The binder covered a largely helical surface of a MADF domain-containing protein from Neoptera, where lysines and arginines lay among polar side chains and an exposed leucine. All structures and binding outcomes described here were computed, not measured.

Target sequence: MTQRLWLAEFIELYRNEPCLWQNKSKEYHDRERKSAAYKVLLEKIKEIDSTATIDTVKNKINTLRCTFKKEVLKVKSSQRSGSGKDDIYIPKLWYYDLLQFLTDQEVPRSSRSNISKDDEETNDVSK

Starting minibinder, 65 residues: SPIEEAIEKFYEYVEDIFEYLAENSSSDELWEAMDEVLDIFVETFGESATIEAIDELFEILKKFL

Structure prediction before any mutation:
């Protein structure tokens, strides 16, 4: 199994455990469901590291989320520079698209991330 | 500079919050707080400053994971 194939499979398993990342869901606050989810990911890591522990799983997830969020911010920054599409940062992470579910789940804090509230007076109340 | 000074004080505040959550909550609460910290940092200092600070913010988080 190639390193990239293994990582893609690990990320897919992670995506299939919403209690570990879907902060709006009820299962996100369910300790028993989270414990079971970590064990699923642990068995996957043991394929390449037989000594892995739950901490190994948590560290792997933490690294993926950190690296992914840094790339997301680079893209967002390039979009706000006002240079248009020619200067958009292209993510360098080969697995960037596999982690997009983390972005789709992010809860907006009333869209205060930029001046868009000043430009669009009427917020969508369904937010 | 005043901006750099404000950022350093923000790091201290973040560290205090993460320490509290680590003692009173789970690591999942730390990740939720990190998402909020990043949003606030972007709103306060802008995305470019956040990109330069993100490694430090995650090093602070990792102390308590």
């Amino acid at each position: 199994m190639t390193q990239r194939l293994w990582l893609a499979e690990f990320i897919e398993l992670y995506r299939n455990e919403p209690c570990l990342w879907q902060n709006k869901s009820k299962e996100y606050h369910d300790r028993e469901r989270k414990s079971a989810a970590y064990k699923v990911l642990l068995e996957k890591i043991k394929e390449i590291d037989s000594t892995a522990t739950i901490d190994t799983v948590k560290n792997k997830i933490n690294t993926l989320r950190c690296t992914f969020k840094k790339e997301v911010l680079k893209v967002k920054s390039s979009q706000r520079s006002g240079s248009g599409k020619d200067d958009i940062y292209i993510p360098k992470l080969w697995y960037y698209d596999l982690l997009q579910f983390l972005t789709d789940q992010e809860v907006p804090r009333s869209s205060r991330s930029n001046i868009s509230k000043d430009d669009e007076e009427t917020n969508d109340v369904s937010k | 500079s005043p901006i750099e000074e404000a950022i350093e004080k923000f790091y201290e505040y973040v560290e205090d919050i993460f320490e509290y959550l680590a003692e009173n909550s789970s690591s999942d609460e730390l990740w939720e707080a990190m998402d909020e910290v990043l949003d606030i940092f972007v709103e306060t200092f802008g995305e470019s400053a956040t990109i330069e600070a993100i490694d430090e913010l995650f090093e602070i988080l990792k102390k308590f994971l």

Initially, the binder's second helix placed Asp28 at target Tyr28 and Lys34, and Trp31 at target Asn62 and Arg65. Its third helix ran along the target from Cys66 to Arg80. A script chose the replacements, and each mutant was made from, and compared with, the best design so far.

## Mutant 1

With D28S and I54E, interaction with the target was predicted to be strongly disfavoured. Binder Asp28 had formed a salt bridge with target Lys34, and Ile54 had rested against target Lys70. The mutant could not be placed reliably, so loss of either the charge or the nonpolar contact remained a possible cause.

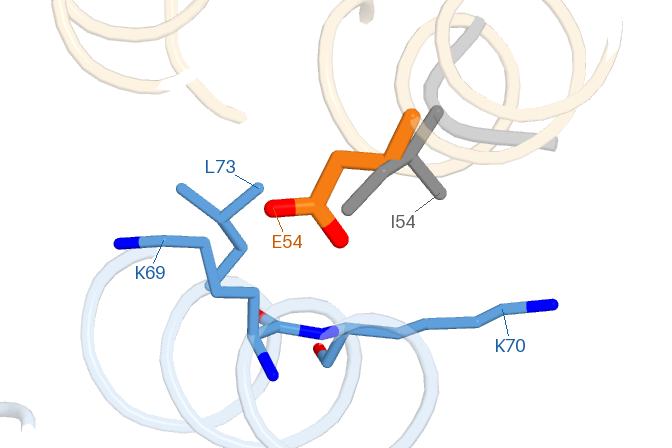
I54E overlaid on the earlier pose, with the old side chain in gray, the new one in orange, and target Lys69, Lys70 and Leu73 in blue. Throughout, dashed lines are the polar contacts of just the one model drawn; some don't hold up in repeat predictions, and the text doesn't count them.

## Mutant 2

S27L, E36Y and T50W yielded a binder expected to grip the target less firmly. Binder Ser27 and Glu36 had only grazed the target, whereas Thr50 had lain against target Leu73. Tryptophan may have been too bulky there, but no dependable pose emerged to support this.

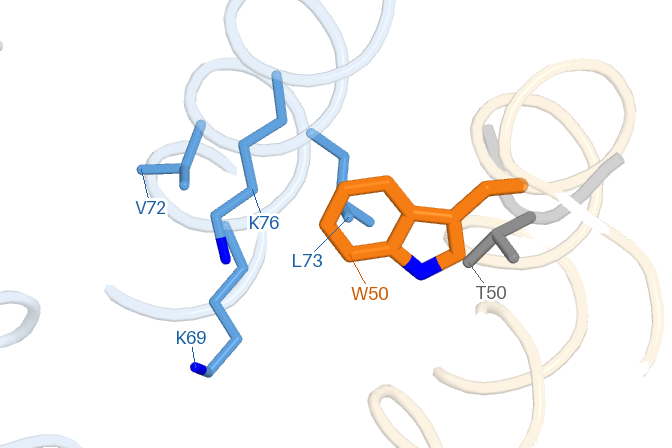
T50W overlaid on the earlier pose, near target Lys69, Val72, Leu73 and Lys76.

## Mutant 3

The S27I and E36R mutant, modelled with the target, appeared to be a much stronger binder. In the second helix, Ser27 had scarcely reached target Lys58, but Ile27 settled against target Asp55 and Asn59. Arg36 made no lasting contact. The binder shifted, bringing its Asp28 against target Lys58 and its Trp31 into a hydrogen bond with target Asn59, while its Glu32 left target Tyr28 and its Asp35 lost a salt bridge to target Arg65.

The larger nonpolar surface of isoleucine plausibly anchored this arrangement, although the charge reversal at position 36 may also have contributed. Both replacements were carried forward.

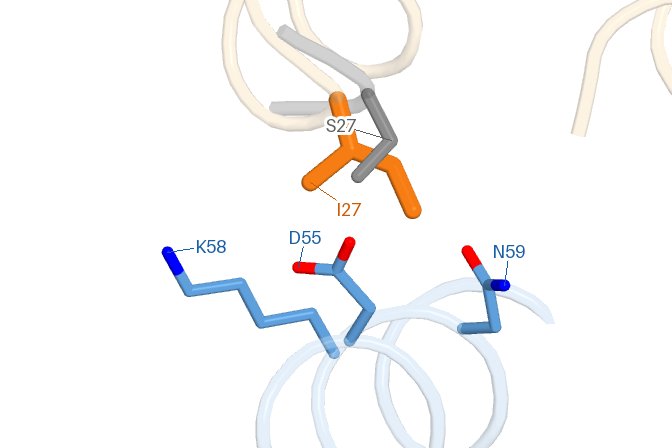
S27I in the new pose, with target Asp55, Lys58 and Asn59.

## Mutant 4

Once edited by L38Q and L65F, the binder was predicted to bind less strongly. Leu38 had lightly touched target Cys66 and Lys69, while Gln38 met Cys66 and hydrogen-bonded to target Thr67 and Lys70. The binder's terminal residue 65 moved from target Asn59 to Leu73 and Ser77. The new hydrogen bonds thus belonged to a different pose, and apparently did not compensate for leaving the old one.

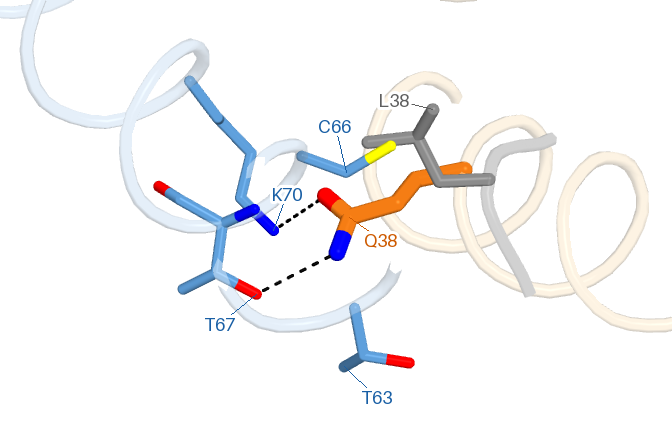
L38Q in the new pose, with target Thr63, Cys66, Thr67 and Lys70.

## Mutant 5

Under I27N and E47M, the computed interaction was heavily disfavoured. Asparagine made the side chain facing target Asp55 and Asn59 polar, and methionine removed the charge that had paired Glu47, in the binder's third helix, with target Arg80. Either could have mattered, since the mutant's position was uncertain.

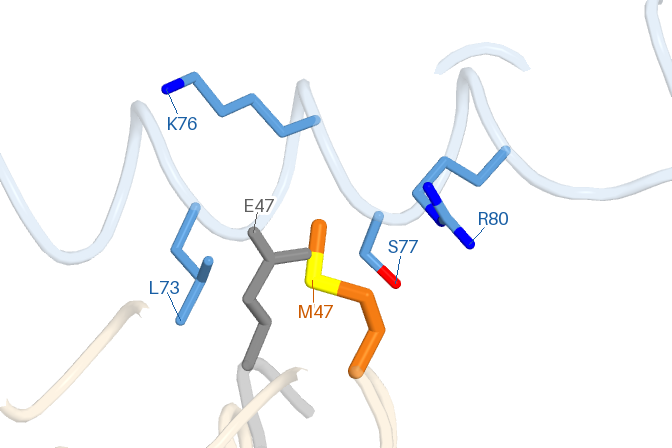
E47M beside target Leu73, Lys76, Ser77 and Arg80.

## Mutant 6

E47Q and T50M gave a binder with a far looser predicted grip. Both original residues had leaned on target Leu73. Glutamine kept the shape of Glu47 but lacked the charge for its salt bridge to target Arg80, and methionine needed more room than Thr50. No trustworthy pose was found, and the two effects were not separated.

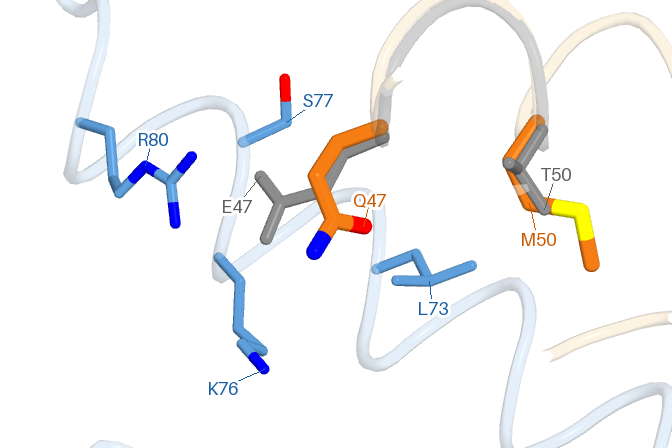
E47Q and T50M overlaid on the earlier pose, near target Leu73, Lys76, Ser77 and Arg80.

## Mutant 7

In the model, the I27S and I51F mutant seemed a much weaker binder. It restored the small serine opposite target Asp55 and Asn59, and put a rigid ring where binder Ile51 had fitted against target Leu73 and Lys74. Packing may have suffered at both sites, although the complex could not be modelled with confidence.

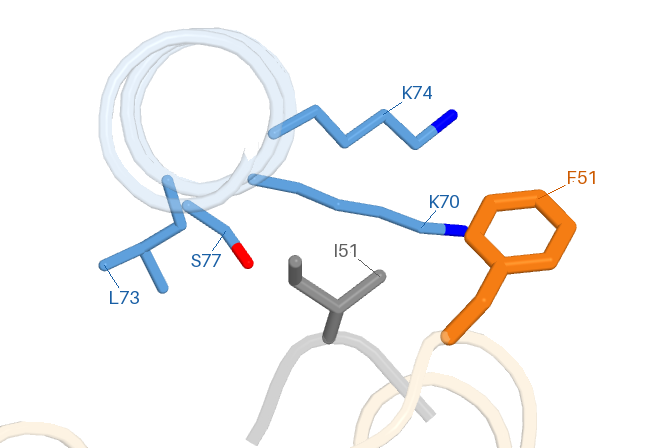
I51F overlaid on the earlier pose, near target Lys70, Leu73, Lys74 and Ser77.

## Mutant 8

With I27L, D39H and I51Y, the binder was expected to bind far less strongly. Leu27 lost the contacts of Ile27, and His39 lost the faint contact of Asp39 with target Lys69. In a different pose, Tyr51 lay against target Tyr28, Ile61 and Arg65 and hydrogen-bonded to the backbone of target Leu20. As with phenylalanine, an aromatic ring may have fitted poorly at the original site beside target Leu73 and Lys74.

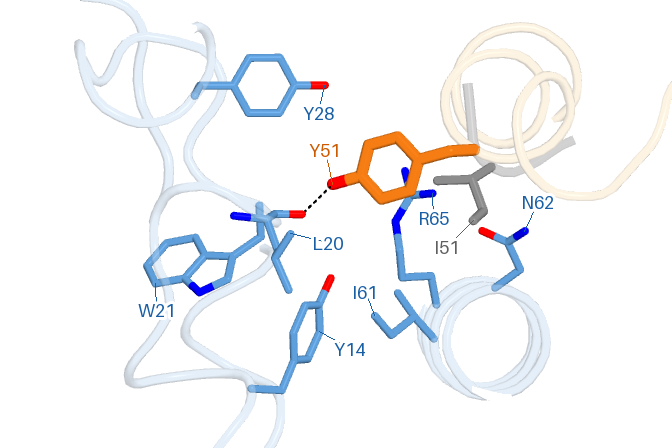
I51Y in the new pose, with target Leu20, Tyr28, Ile61 and Arg65 among the residues drawn.

## Mutant 9

W31H, E43D and F58Q left the modelled interaction strongly disfavoured. Binder His31 touched target Ile61 and Asn62 but lacked the tryptophan's hydrogen bond to Asn59. Gln58 hydrogen-bonded to target Thr63, where Phe58 had packed, and position 43 stayed out of contact. The binder shifted, its Asp28 exchanging target Lys58 for Lys34. Loss of the large aromatic surfaces was a plausible cause.

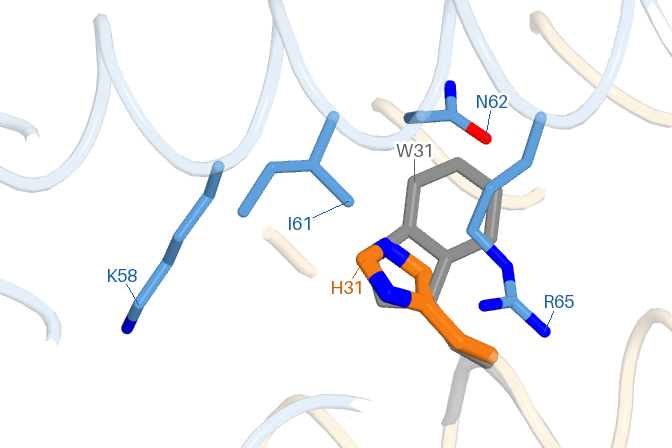
W31H in the new pose, with target Lys58, Ile61, Asn62 and Arg65.

## Mutant 10

E43M, E47P and D55L produced a binder computed to hold the target much less firmly. The salt bridges from binder Glu47 to target Arg80 and from binder Asp55 to target Lys70 disappeared. In the different pose that resulted, Leu55 met target Lys74, while Met43 and Pro47 had no stable partner. Removing acids probably suited this basic surface poorly, and proline may also have disturbed the helix.

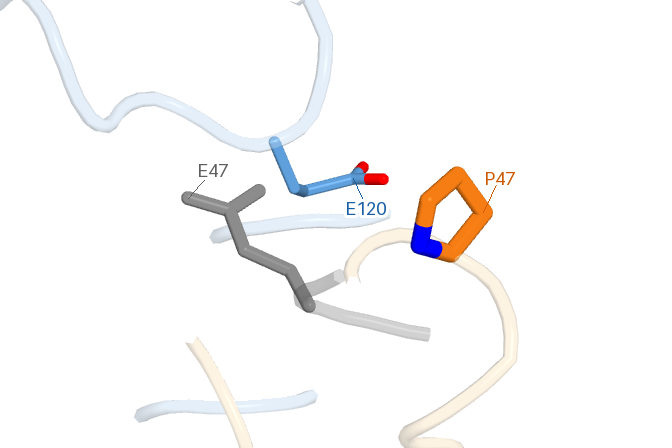
E47P in the new pose, with target Glu120.

## Mutant 11

Modelled in complex, the D28S, E47K and I51L mutant looked a far weaker binder. Ser28 could not keep the salt bridge to target Lys58. Binder residues 47 and 51 left the region of target Leu73 altogether and settled around target Lys58 and Asn62. Repulsion between Lys47 and target Arg80 may have encouraged the move.

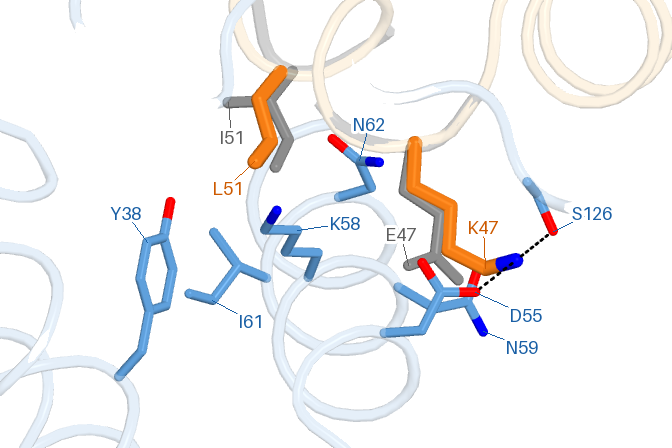
E47K and I51L in the new pose, with target Asp55, Lys58, Asn59, Ile61 and Asn62.

## Mutant 12

After S1G, Y13E and I54V, the binder was predicted to bind more strongly. Neither its N-terminal residue nor position 13, in the first helix, made a persistent target contact before or after. Val54 rested against target Lys70 as Ile54 had, remaining branched and nonpolar, which suits the aliphatic stem of a lysine. The contacts did not explain the gain, and all three replacements were carried forward together.

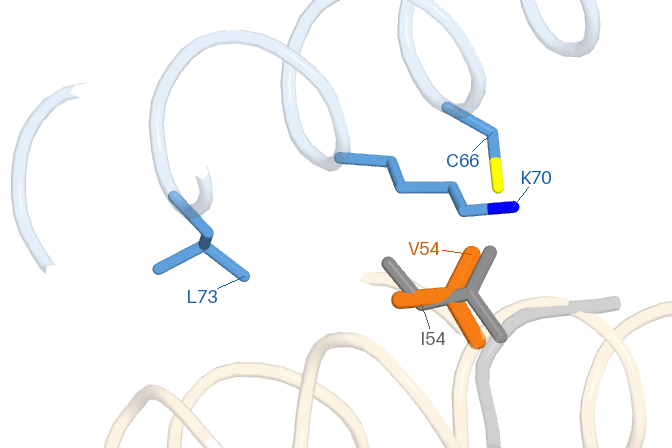
I54V beside target Cys66, Lys70 and Leu73.

## Mutant 13

With I17L, M34L and E47V, interaction was computed to be greatly disfavoured. Binder position 17 remained out of contact, and Leu34 lost the methionine's marginal contact with target Cys66. Val47 touched target Ser77 in place of Leu73 and Arg80. As the pose shifted, binder Ile27 and Asp28 also parted from target Asp55 and Lys58, so the disturbance reached both ends of the interface.

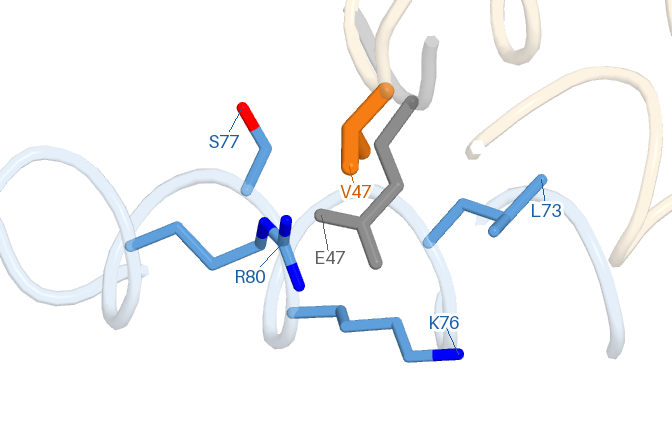
E47V beside target Leu73, Lys76, Ser77 and Arg80.

## Mutant 14

I3E, I27T and F58A yielded a binder with a much weaker expected grip. Binder position 3 remained off the interface, while Thr27 and Ala58 gave up contacts with target Asp55 and Thr63, respectively. The pose shifted, and binder Trp31 lost its hydrogen bond to target Asn59. Binder Asp35 regained a salt bridge to target Arg65, which apparently could not offset the reduced packing.

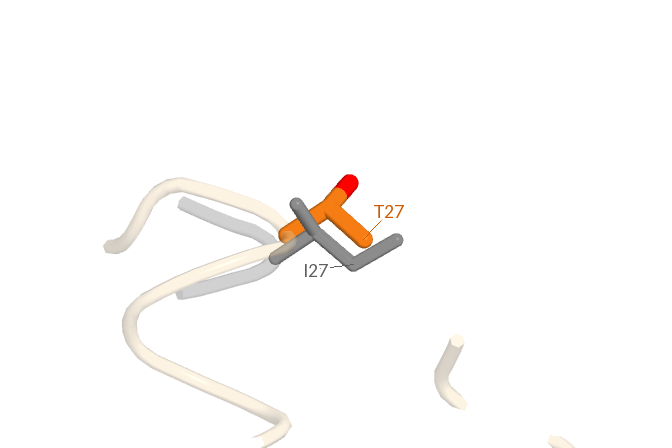
I27T in the new pose, with no target residue near enough to be drawn.

## Mutant 15

The I40E, E47V and T50A mutant, as modelled, seemed about as strong a binder as the best design so far. Binder position 40 had no regular partner in either form, Val47 traded target Leu73 and Arg80 for Ser77, and Ala50 only brushed Leu73. The binder slid away from target Asp55 and Lys58, but gained hydrogen bonds from its Ser26 to target Lys34 and from its Asp28 backbone to target Tyr28. These may have compensated for the lost salt bridges. The replacements were not kept.

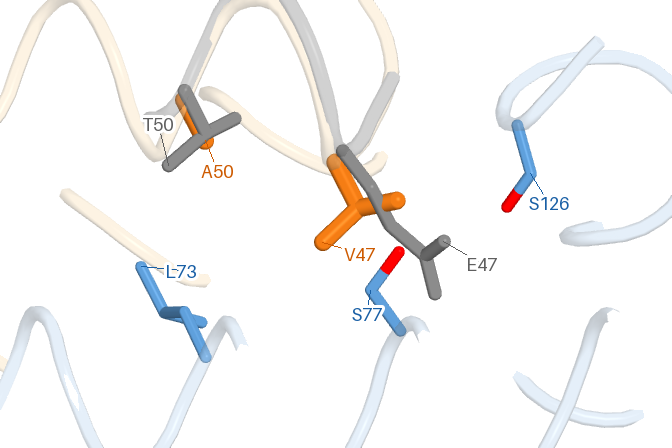
E47V and T50A in the new pose, with target Leu73, Ser77 and Ser126.

## Mutant 16

Edited by E47V and S48E, the binder was expected to bind much less strongly. Glu48 preserved the serine's hydrogen bond to target Ser77, but Val47 could not pair with target Arg80. Binder Ile27 left target Asp55, and binder Asp28 switched from target Lys58 to Lys34. Here the rearrangement seemingly failed to make up for the losses.

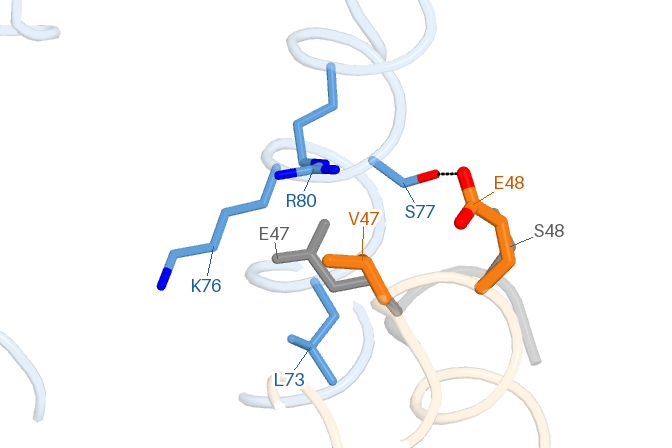
E47V and S48E beside target Leu73, Lys76, Ser77 and Arg80.

## Mutant 17

Under M34L, E47V and F58Q, the predicted interaction was strongly disfavoured. Leu34, like methionine, only skimmed target Cys66, and Gln58 met Cys66 instead of Thr63. Val47 nestled among target Leu73, Lys76, Ser77 and Arg80 without a salt bridge, while binder Asp28 again moved to target Lys34. Broad contact around the valine was evidently not enough.

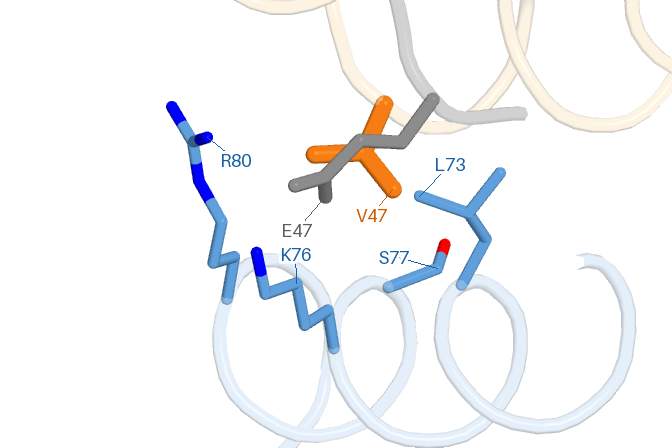
E47V with target Leu73, Lys76, Ser77 and Arg80.

## Mutant 18

M34L and E47V gave a binder modelled to grip far less firmly. Leu34 lost touch with target Cys66, Val47 lay against target Ser77, and the shifted binder lost its salt bridges to target Lys58 and Arg80. The additional replacements in mutants 13 and 17 were therefore not needed for a large predicted loss, although the shares of M34L and E47V remained unresolved.

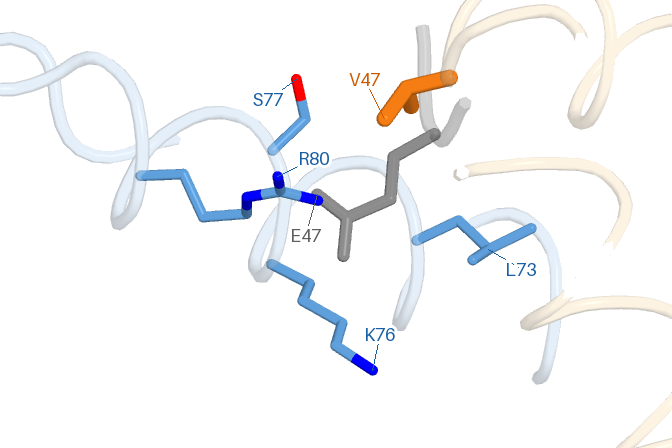
E47V near target Leu73, Lys76, Ser77 and Arg80.

## Mutant 19

The S48L and V54D mutant appeared, in the computed complex, to be a much weaker binder. No reliable pose was obtained. Leucine lacked the hydroxyl of Ser48, which had hydrogen-bonded to target Ser77, and aspartate replaced a nonpolar contact with target Lys70. Together with mutant 1, this suggested that binder position 54 was ill suited to an acid despite the nearby lysine, though neither acid was tested alone.

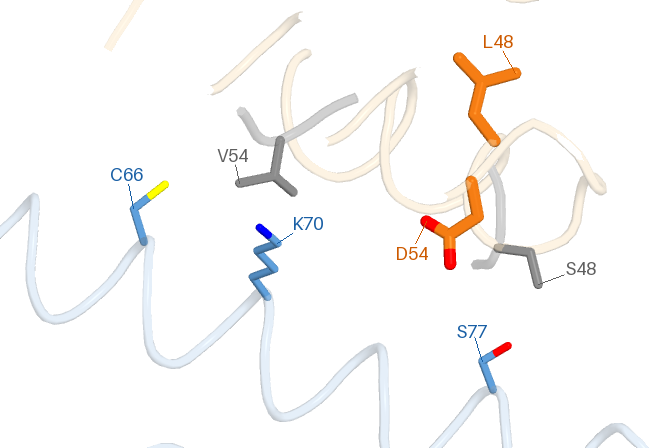
V54D and S48L overlaid on the earlier pose, near target Cys66, Lys70 and Ser77.

## Final design and target preferences

Mutant 12 was the best design overall. It carried S1G, Y13E, S27I, E36R and I54V, had a confidently modelled interface, and was predicted to bind far better than the starting design.

Final sequence: GPIEEAIEKFYEEVEDIFEYLAENSSIDELWEAMDRVLDIFVETFGESATIEAVDELFEILKKFL

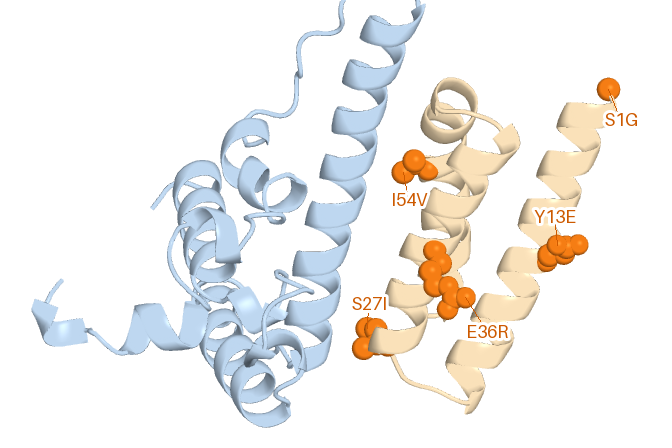
The final complex, with the target in pale blue, the binder in pale orange, and side chains that differ from the start as orange spheres.

The predictions favoured a binder whose second and third helices combined nonpolar packing with well-placed acids. At one end, they favoured isoleucine at binder position 27 against target Asp55, an acid at 28 for target Lys58, and tryptophan at 31 for target Asn59 and Asn62. Nearby, binder Phe58 and Leu65 covered target Thr63 and Asn59, respectively. Further along, modestly sized branched side chains at binder positions 38, 42, 50, 51 and 54 fitted against target Lys69, Lys70, Leu73 and Lys74. Binder Asp55 and Glu47 supplied charges for target Lys70 and Arg80, and binder Ser48 a small polar partner for target Ser77.

The predictions argued against bulky residues at binder position 50, aromatics at 51, acids at 54, and smaller or more polar residues at 27, 31 and 58. Replacing Glu47 accompanied a large predicted loss in every mutant but one, in which new hydrogen bonds formed elsewhere. Because replacements were always made in combination, these preferences were inferences, and the best supported was to preserve the contacts at both ends of the interface together.